Side-chain changes in a minibinder against a cyclophilin-like domain

The starting design was a 65-residue helical minibinder that lay across strands, loops and a bit of helix on the cyclophilin TM1367-like domain-containing protein from Candidatus Bathyarchaeota archaeon. All structures and effects here are computed predictions, untested by experiment.

Target sequence: MAVSKIPVKIIVEGLEESEGVLARILSPRTVDAIVRLLPLEGRAGVWQGGVYFAVPLKMGAEKPRETVKMGDLAYWPLGSAFCIFFEDMRPHTPVNLIGQITGSIEVFRRVRSGMRIRVERRID

Starting binder: SEEEREKVETAKEMIAFYKKNVRQVVAYYKRKGSSERTIELFLEGARKKLEGMEEELRELERAAQ

Backbone model:
């Protein structure tokens, strides 16, 4: 039985580290696929209320959500992207929730387009 | 400098990526049967964001000269 919650570090070029947790119960197939691909890295796109980066994963919707809350981590099927939300918002297209930020959320408000983001499994 | 040129190239890549995402969202709205008004409002917001990104690119290009 694989671990149901997977701690991760989230590293943004030139900014302080943050942390999160991926939670299988939210979207089991999506979370399993993400975990198998860790570490993930890409250049940030910026939305109002969130940041995202492309990942080498093509999956469809799983328990899709049309709204998100501050601190949510999600996979965006349409854009094949890992998403980090720092505000409550309604994404233009649905997302698969995959976890939550557990460290600083405020760091993500300072991310600019093109900064590198890396997500890696945190091994204690 | 090489750093300035790299920032210009990154900005161009992010504009291209955003344009791709805009096309994907429009295609989604059309498949879902969204109204022309919904699509127009989305594109209006996307145009404004692109204008900001392009202005930033121009600033980076000037700094790289």
């Amino acid at each position: 039985m694989a671990v149901s919650k997977i701690p991760v570090k989230i590293i943004v070029e030139g900014l302080e580290e943050s942390e999160g947790v991926l939670a299988r119960i939210l979207s089991p197939r999506t979370v399993d696929a993400i975990v198998r691909l860790l570490p993930l890295e890409g250049r940030a796109g910026v939305w109002q209320g969130g940041v995202y980066f492309a990942v080498p994963l093509k999956m469809g919707a799983e328990k899709p959500r049309e709204t998100v809350k501050m601190g949510d981590l999600a996979y965006w099927p349409l854009g094949s992207a890992f998403c980090i939300f720092f505000e409550d918002m309604r994404p233009h297209t649905p997302v698969n929730l995959i976890g939550q930020i557990t460290g600083s959320i405020e760091v993500f408000r300072r991310v600019r387009s093109g900064m590198r983001i890396r997500v890696e499994r945190r091994i204690d | 400098s090489e750093e300035e040129r790299e920032k210009v190239e990154t900005a161009k890549e992010m504009i291209a990526f955003y344009k791709k995402n805009v096309r994907q969202v429009v295609a989604y709205y059309k498949r879902k049967g969204s109204s022309e008004r919904t699509i127009e409002l989305f594109l209006e917001g996307a145009r404004k964001k692109l204008e900001g990104m392009e202005e930033e690119l121009r600033e980076l290009e000037r700094a790289a000269q």

Along the binder's first helix, T10 and M14 rested against target R43 and G114, and F17 against Y52 and A54. Binder N21 met target Y52 and W76, while Q24, V25 and Y28 together covered target L78, T93 and P94. From the second helix, F42 touched target H92 and K49 hydrogen-bonded to the backbone of target V46. Each mutant was built on, and compared with, the best design so far, called the template.

M14->F was predicted to impair binding severely. The methionine had lain against target R43 and G114, whereas the mutant could not be placed reliably on the target. A flexible, unbranched chain may fit beside that glycine where a rigid ring cannot.

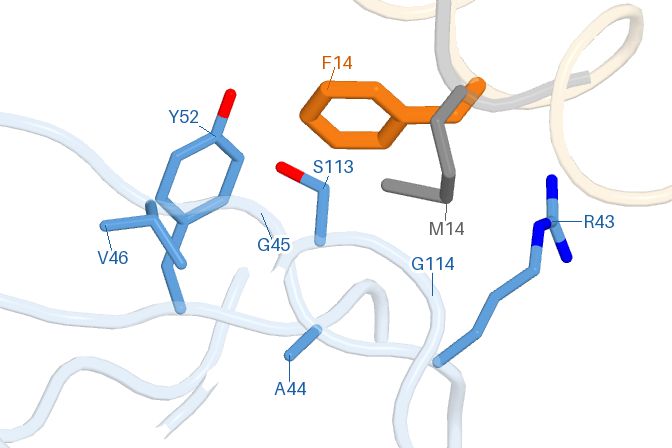
M14->F, with the old side chain in gray, the new one in orange and target residues, including R43 and G114, in blue. Here and below, any dashes link polar atoms that lie close in one sampled model; only those that persist from model to model count as bonds in the text.

With F17->L, the binder likely ranked below the template. The phenylalanine had covered target Y52 and A54, but leucine kept no lasting contact. Hydrophobicity alone was apparently insufficient here without the reach and flat face of the ring.

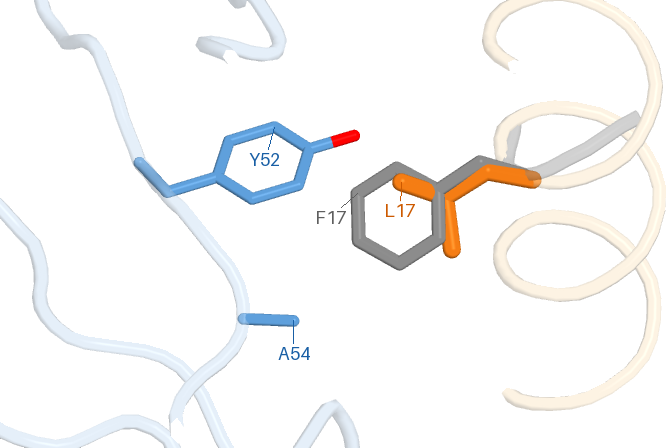
F17->L beside target Y52 and A54.

The Y28->F substitution badly compromised predicted affinity. Tyrosine had leaned on target L78, T93 and P94, and removing its hydroxyl left no dependable binding mode. That hydroxyl had shown no hydrogen bond to the target, so the contacts do not explain the loss.

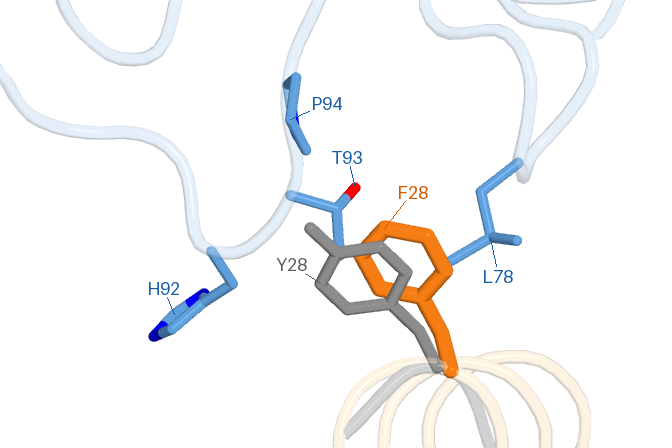
Y28->F, overlaid on the template's pose, with target L78, H92, T93 and P94.

The V25->I mutant's modelled binding surpassed the template's. Valine had reached only target T93, while isoleucine also met W76 and H92. One extra carbon probably filled space beside those rings while preserving the beta-branched shape. I25 was carried forward.

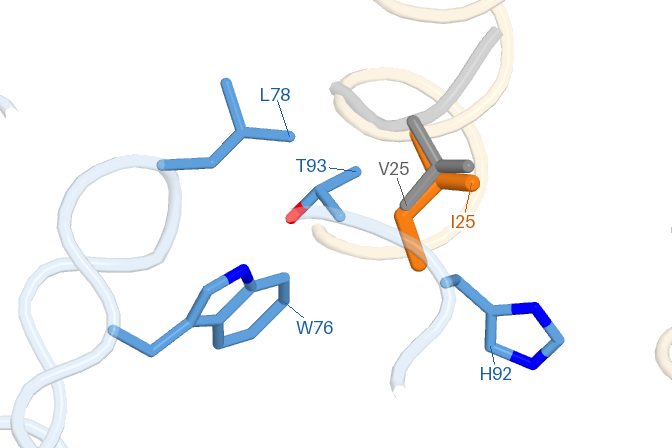
V25->I among target W76, L78, H92 and T93.

The binder bearing K12->R/S34->K was predicted to perform about like the template. Neither position 12 in the first helix nor position 34 in the loop engaged the target consistently, before or after. Binder Y29 picked up a contact with target H92 without evident benefit, and neither substitution was kept.

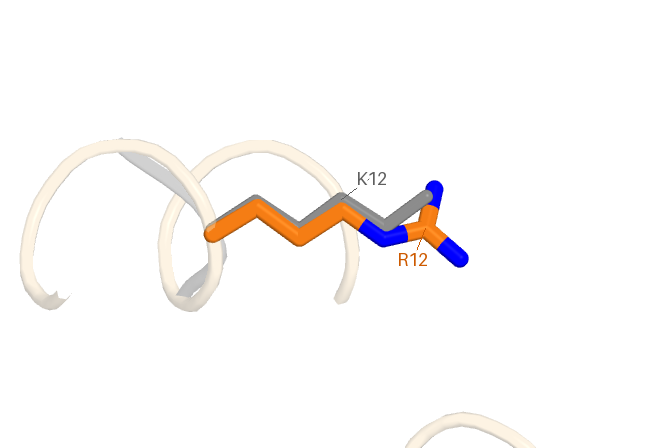
K12->R, with no target residue near enough to draw.

Against the target, the Y18->E mutant was computed to perform far worse than the template. Tyrosine had only grazed target Y52, yet glutamate left the binder's placement uncertain. The ring may have supported the binder's own fold, or a charge may have been costly beside this aromatic surface.

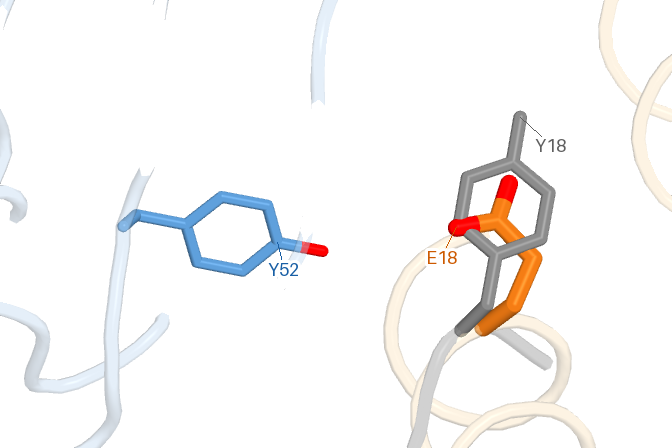
Y18->E, superimposed on the template's pose, near target Y52.

T10->D/Q24->L sharply weakened predicted binding. Aspartate formed a salt bridge with target R43 but gave up threonine's contact with G114. Leucine stayed against target L78 without glutamine's hydrogen bond to its backbone. Elsewhere, binder E6 lost a salt bridge to R43, M14 lost G114, and N21 lost its hydrogen bond to Y52. The aspartate may have competed with E6 for the arginine, though this pair alone could not assign the blame.

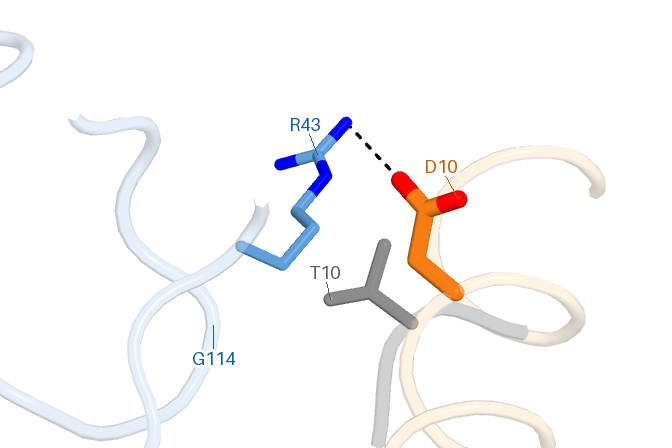
T10->D beside target R43 and G114.

With Q24->L alone, the binder likely ranked above the template. Leucine again dropped the backbone hydrogen bond and kept the packing against target L78, suggesting that a nonpolar partner suited that residue better. L24 joined the template, and the result pointed to D10 as the likely liability in the preceding pair.

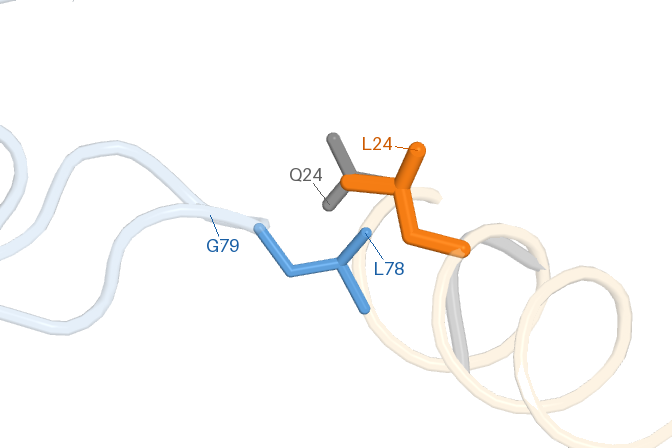
Q24->L next to target L78 and G79.

The N21->E/Y28->I substitutions greatly reduced expected affinity. Asparagine had hydrogen-bonded to target Y52 and touched W76, while tyrosine had covered T93 and P94. The mutant had no trustworthy bound arrangement. A charge among aromatic rings, the loss of the ring at position 28, or both could have been responsible.

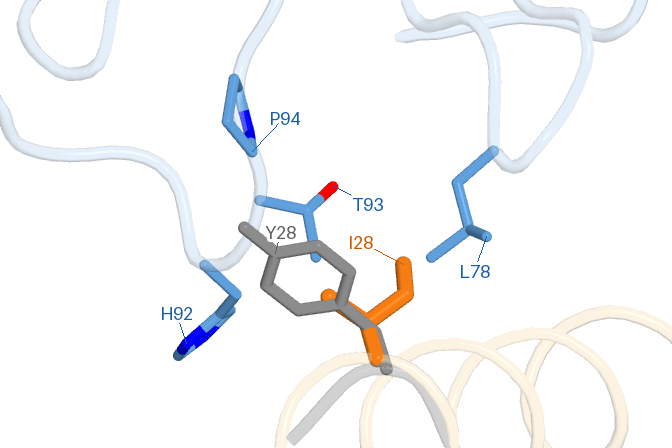
Y28->I, laid onto the template's pose, with target L78, H92, T93 and P94.

The N21->V/L24->M mutant's modelled binding fell far short of the template's. Valine touched target W47 and W76 but could not hydrogen-bond to Y52, methionine stayed on L78, and binder I25 lost target T93. Branching at position 21 may have shifted the helix, although neither substitution was tested alone.

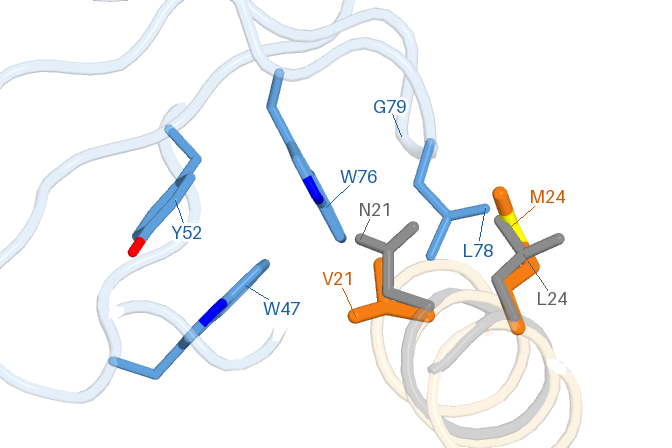
N21->V/L24->M with target W47, Y52, W76, L78 and G79.

The binder bearing R31->Q performed much like the template in the predictions and was not kept. Arginine had only brushed target L78, and glutamine made no persistent contact. Binder N21 also lost its hydrogen bond to target Y52, a hint that this bond was dispensable.

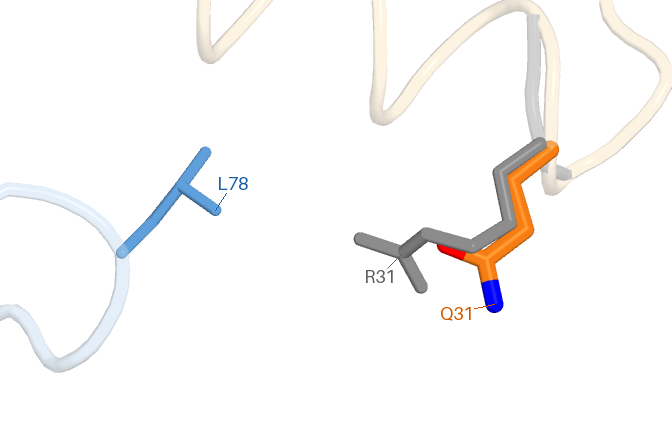
R31->Q near target L78.

Against the target, the T10->Y/I25->L mutant was predicted to do far worse than the template. Threonine had sat on target R43 and G114, and isoleucine on W76, H92 and T93, but no reliable complex emerged for the mutant. Tyrosine may have been too bulky, or leucine a poor match for the space isoleucine had filled.

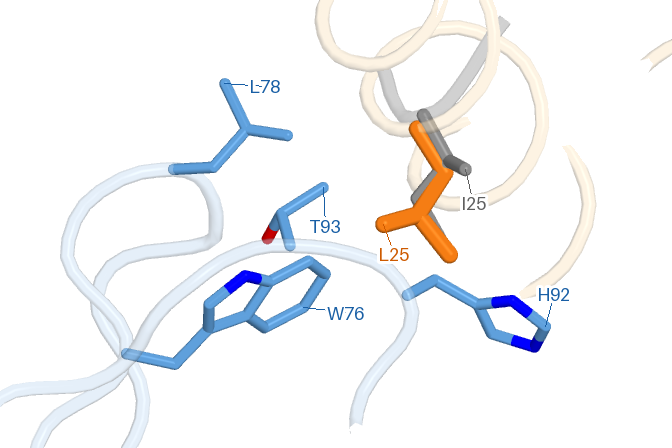
I25->L, overlaid on the template's pose, with target W76, L78, H92 and T93.

F17->A/N21->F impaired modelled binding. Alanine lost the contacts with target Y52 and A54, while the new phenylalanine lay against Y52, W76 and G79 without asparagine's hydrogen bond. A ring one helical turn along apparently could not replace the one at position 17, though either change could have hurt.

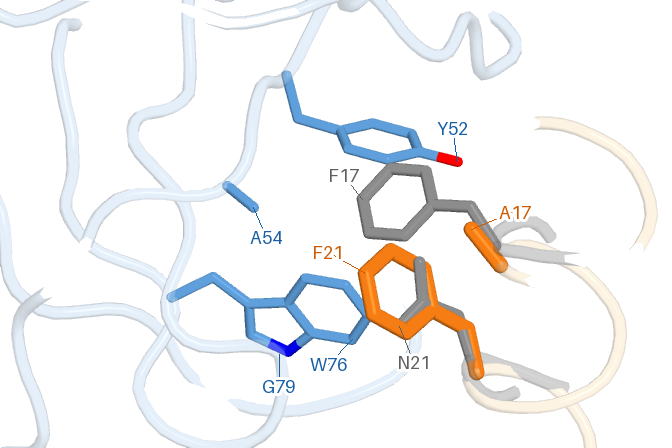
F17->A/N21->F with target Y52, A54, W76 and G79.

With F17->H, the binder likely fell below the template. Like leucine, histidine failed to hold phenylalanine's contacts with target Y52 and A54. Its ring is smaller and more polar, which suggested that this patch needed a broad nonpolar face.

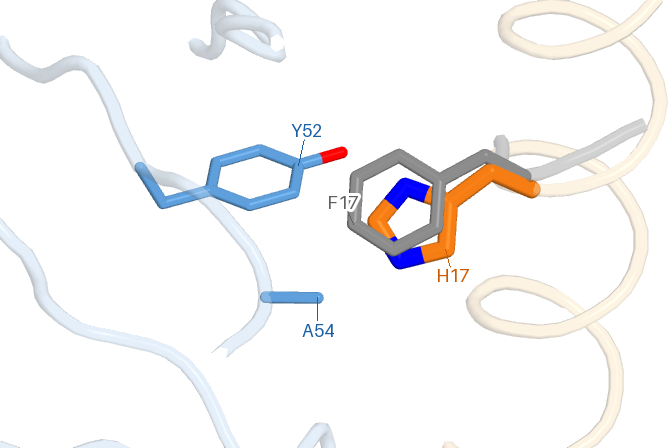
F17->H beside target Y52 and A54.

The K49->S substitution lowered predicted affinity. Lysine had stretched from the second helix to hydrogen-bond with the backbone of target V46, and serine was presumably too short to cross that gap. The bond from binder N21 to target Y52 also disappeared, though losing it had seemed harmless with R31->Q.

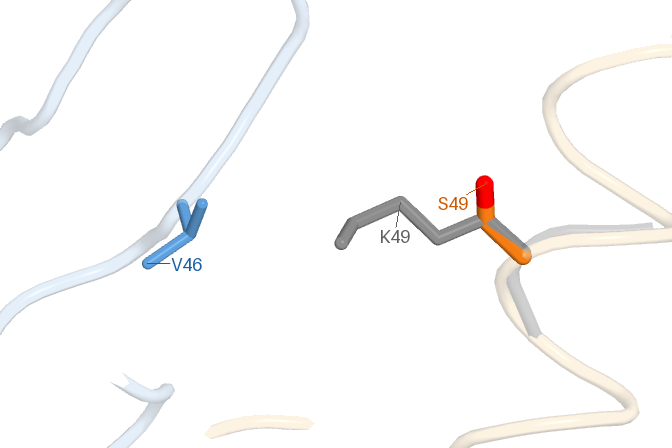
K49->S near target V46.

The M53->L mutant's computed binding roughly paralleled the template's. Both side chains merely skimmed target S113 from the second helix, so this nonpolar swap changed little at the interface. The binder kept M53.

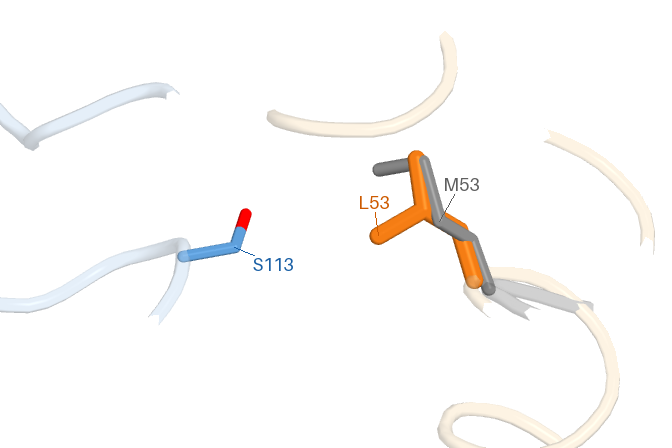
M53->L near target S113.

The binder bearing T10->I/F17->W was predicted to outperform the template. Isoleucine kept threonine's contacts with target R43 and G114, and tryptophan added target F53 to Y52 and A54. Binder Y18 gained target W47, while N21 lost its hydrogen bond to Y52. The larger ring plausibly covered the strand better, but neither substitution was isolated, so the credit belonged to the pair. Both were carried forward.

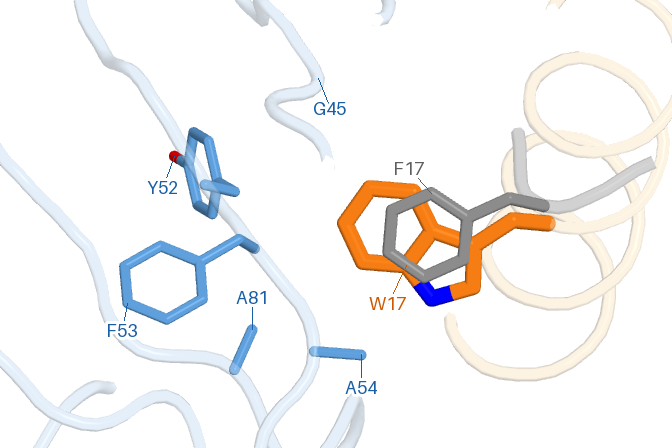
F17->W with target G45, Y52, F53, A54 and A81.

Against the target, the N21->F mutant was expected to perform worse than this new template. Asparagine had nestled against target W47 and W76. Phenylalanine kept both and added G79, but binder I25 lost target T93. The ring may have propped the helix away from the surface, and N21 stayed.

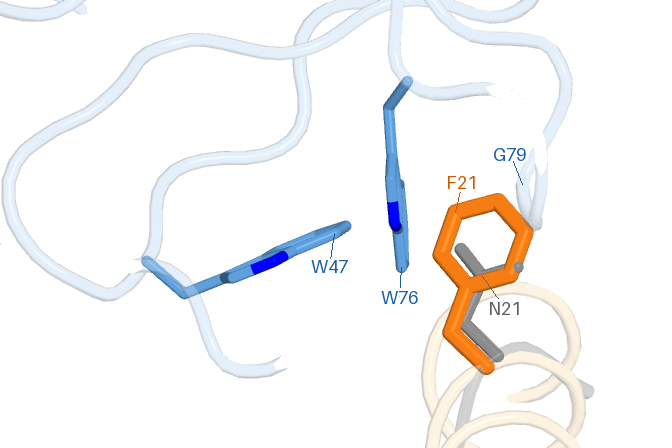
N21->F with target W47, W76 and G79.

The best design overall carried T10->I/F17->W/Q24->L/V25->I. It ranked far above the start in predicted binding, with a confidently modelled interface.

Final binder: SEEEREKVEIAKEMIAWYKKNVRLIVAYYKRKGSSERTIELFLEGARKKLEGMEEELRELERAAQ

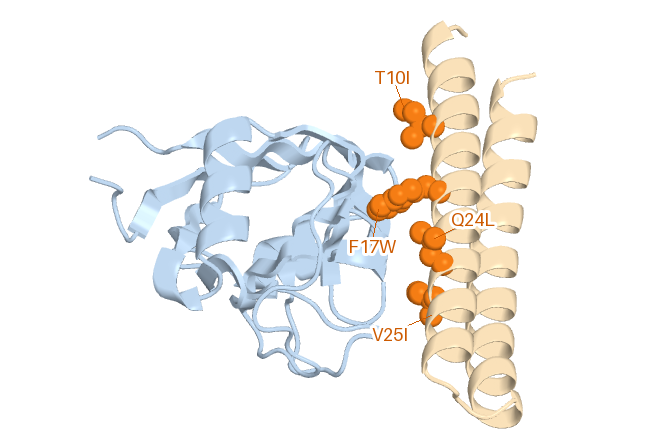
The final complex, with the target in pale blue, the binder in pale orange and the side chains changed from the start as orange spheres.

The predictions favored a largely nonpolar stripe along the binder's first helix. At one end, I10 and the flexible M14 covered target R43 and G114, with E6 pairing with the arginine. Position 17 called for a large aromatic over target Y52, F53 and A54, beside binder Y18 on target W47. Compact asparagine remained the preferred residue at 21, against target W47 and W76. Farther along, leucine at 24 suited target L78, isoleucine at 25 fitted W76, H92 and T93, and tyrosine at 28 covered T93 and P94. Binder Y29 hydrogen-bonded to target H92 and F42 rested against it, while position 49 seemed to need a long donor to reach the backbone of target V46.

The predictions argued against phenylalanine at binder positions 14, 21 or 28, smaller side chains at 17, glutamate at 18, serine at 49 and probably aspartate at 10. The substitutions tried at 12, 31, 34 and 53 made little difference. A new salt bridge or an extra contact did not guarantee better predicted binding, so each is best judged together with what happens to its neighbors.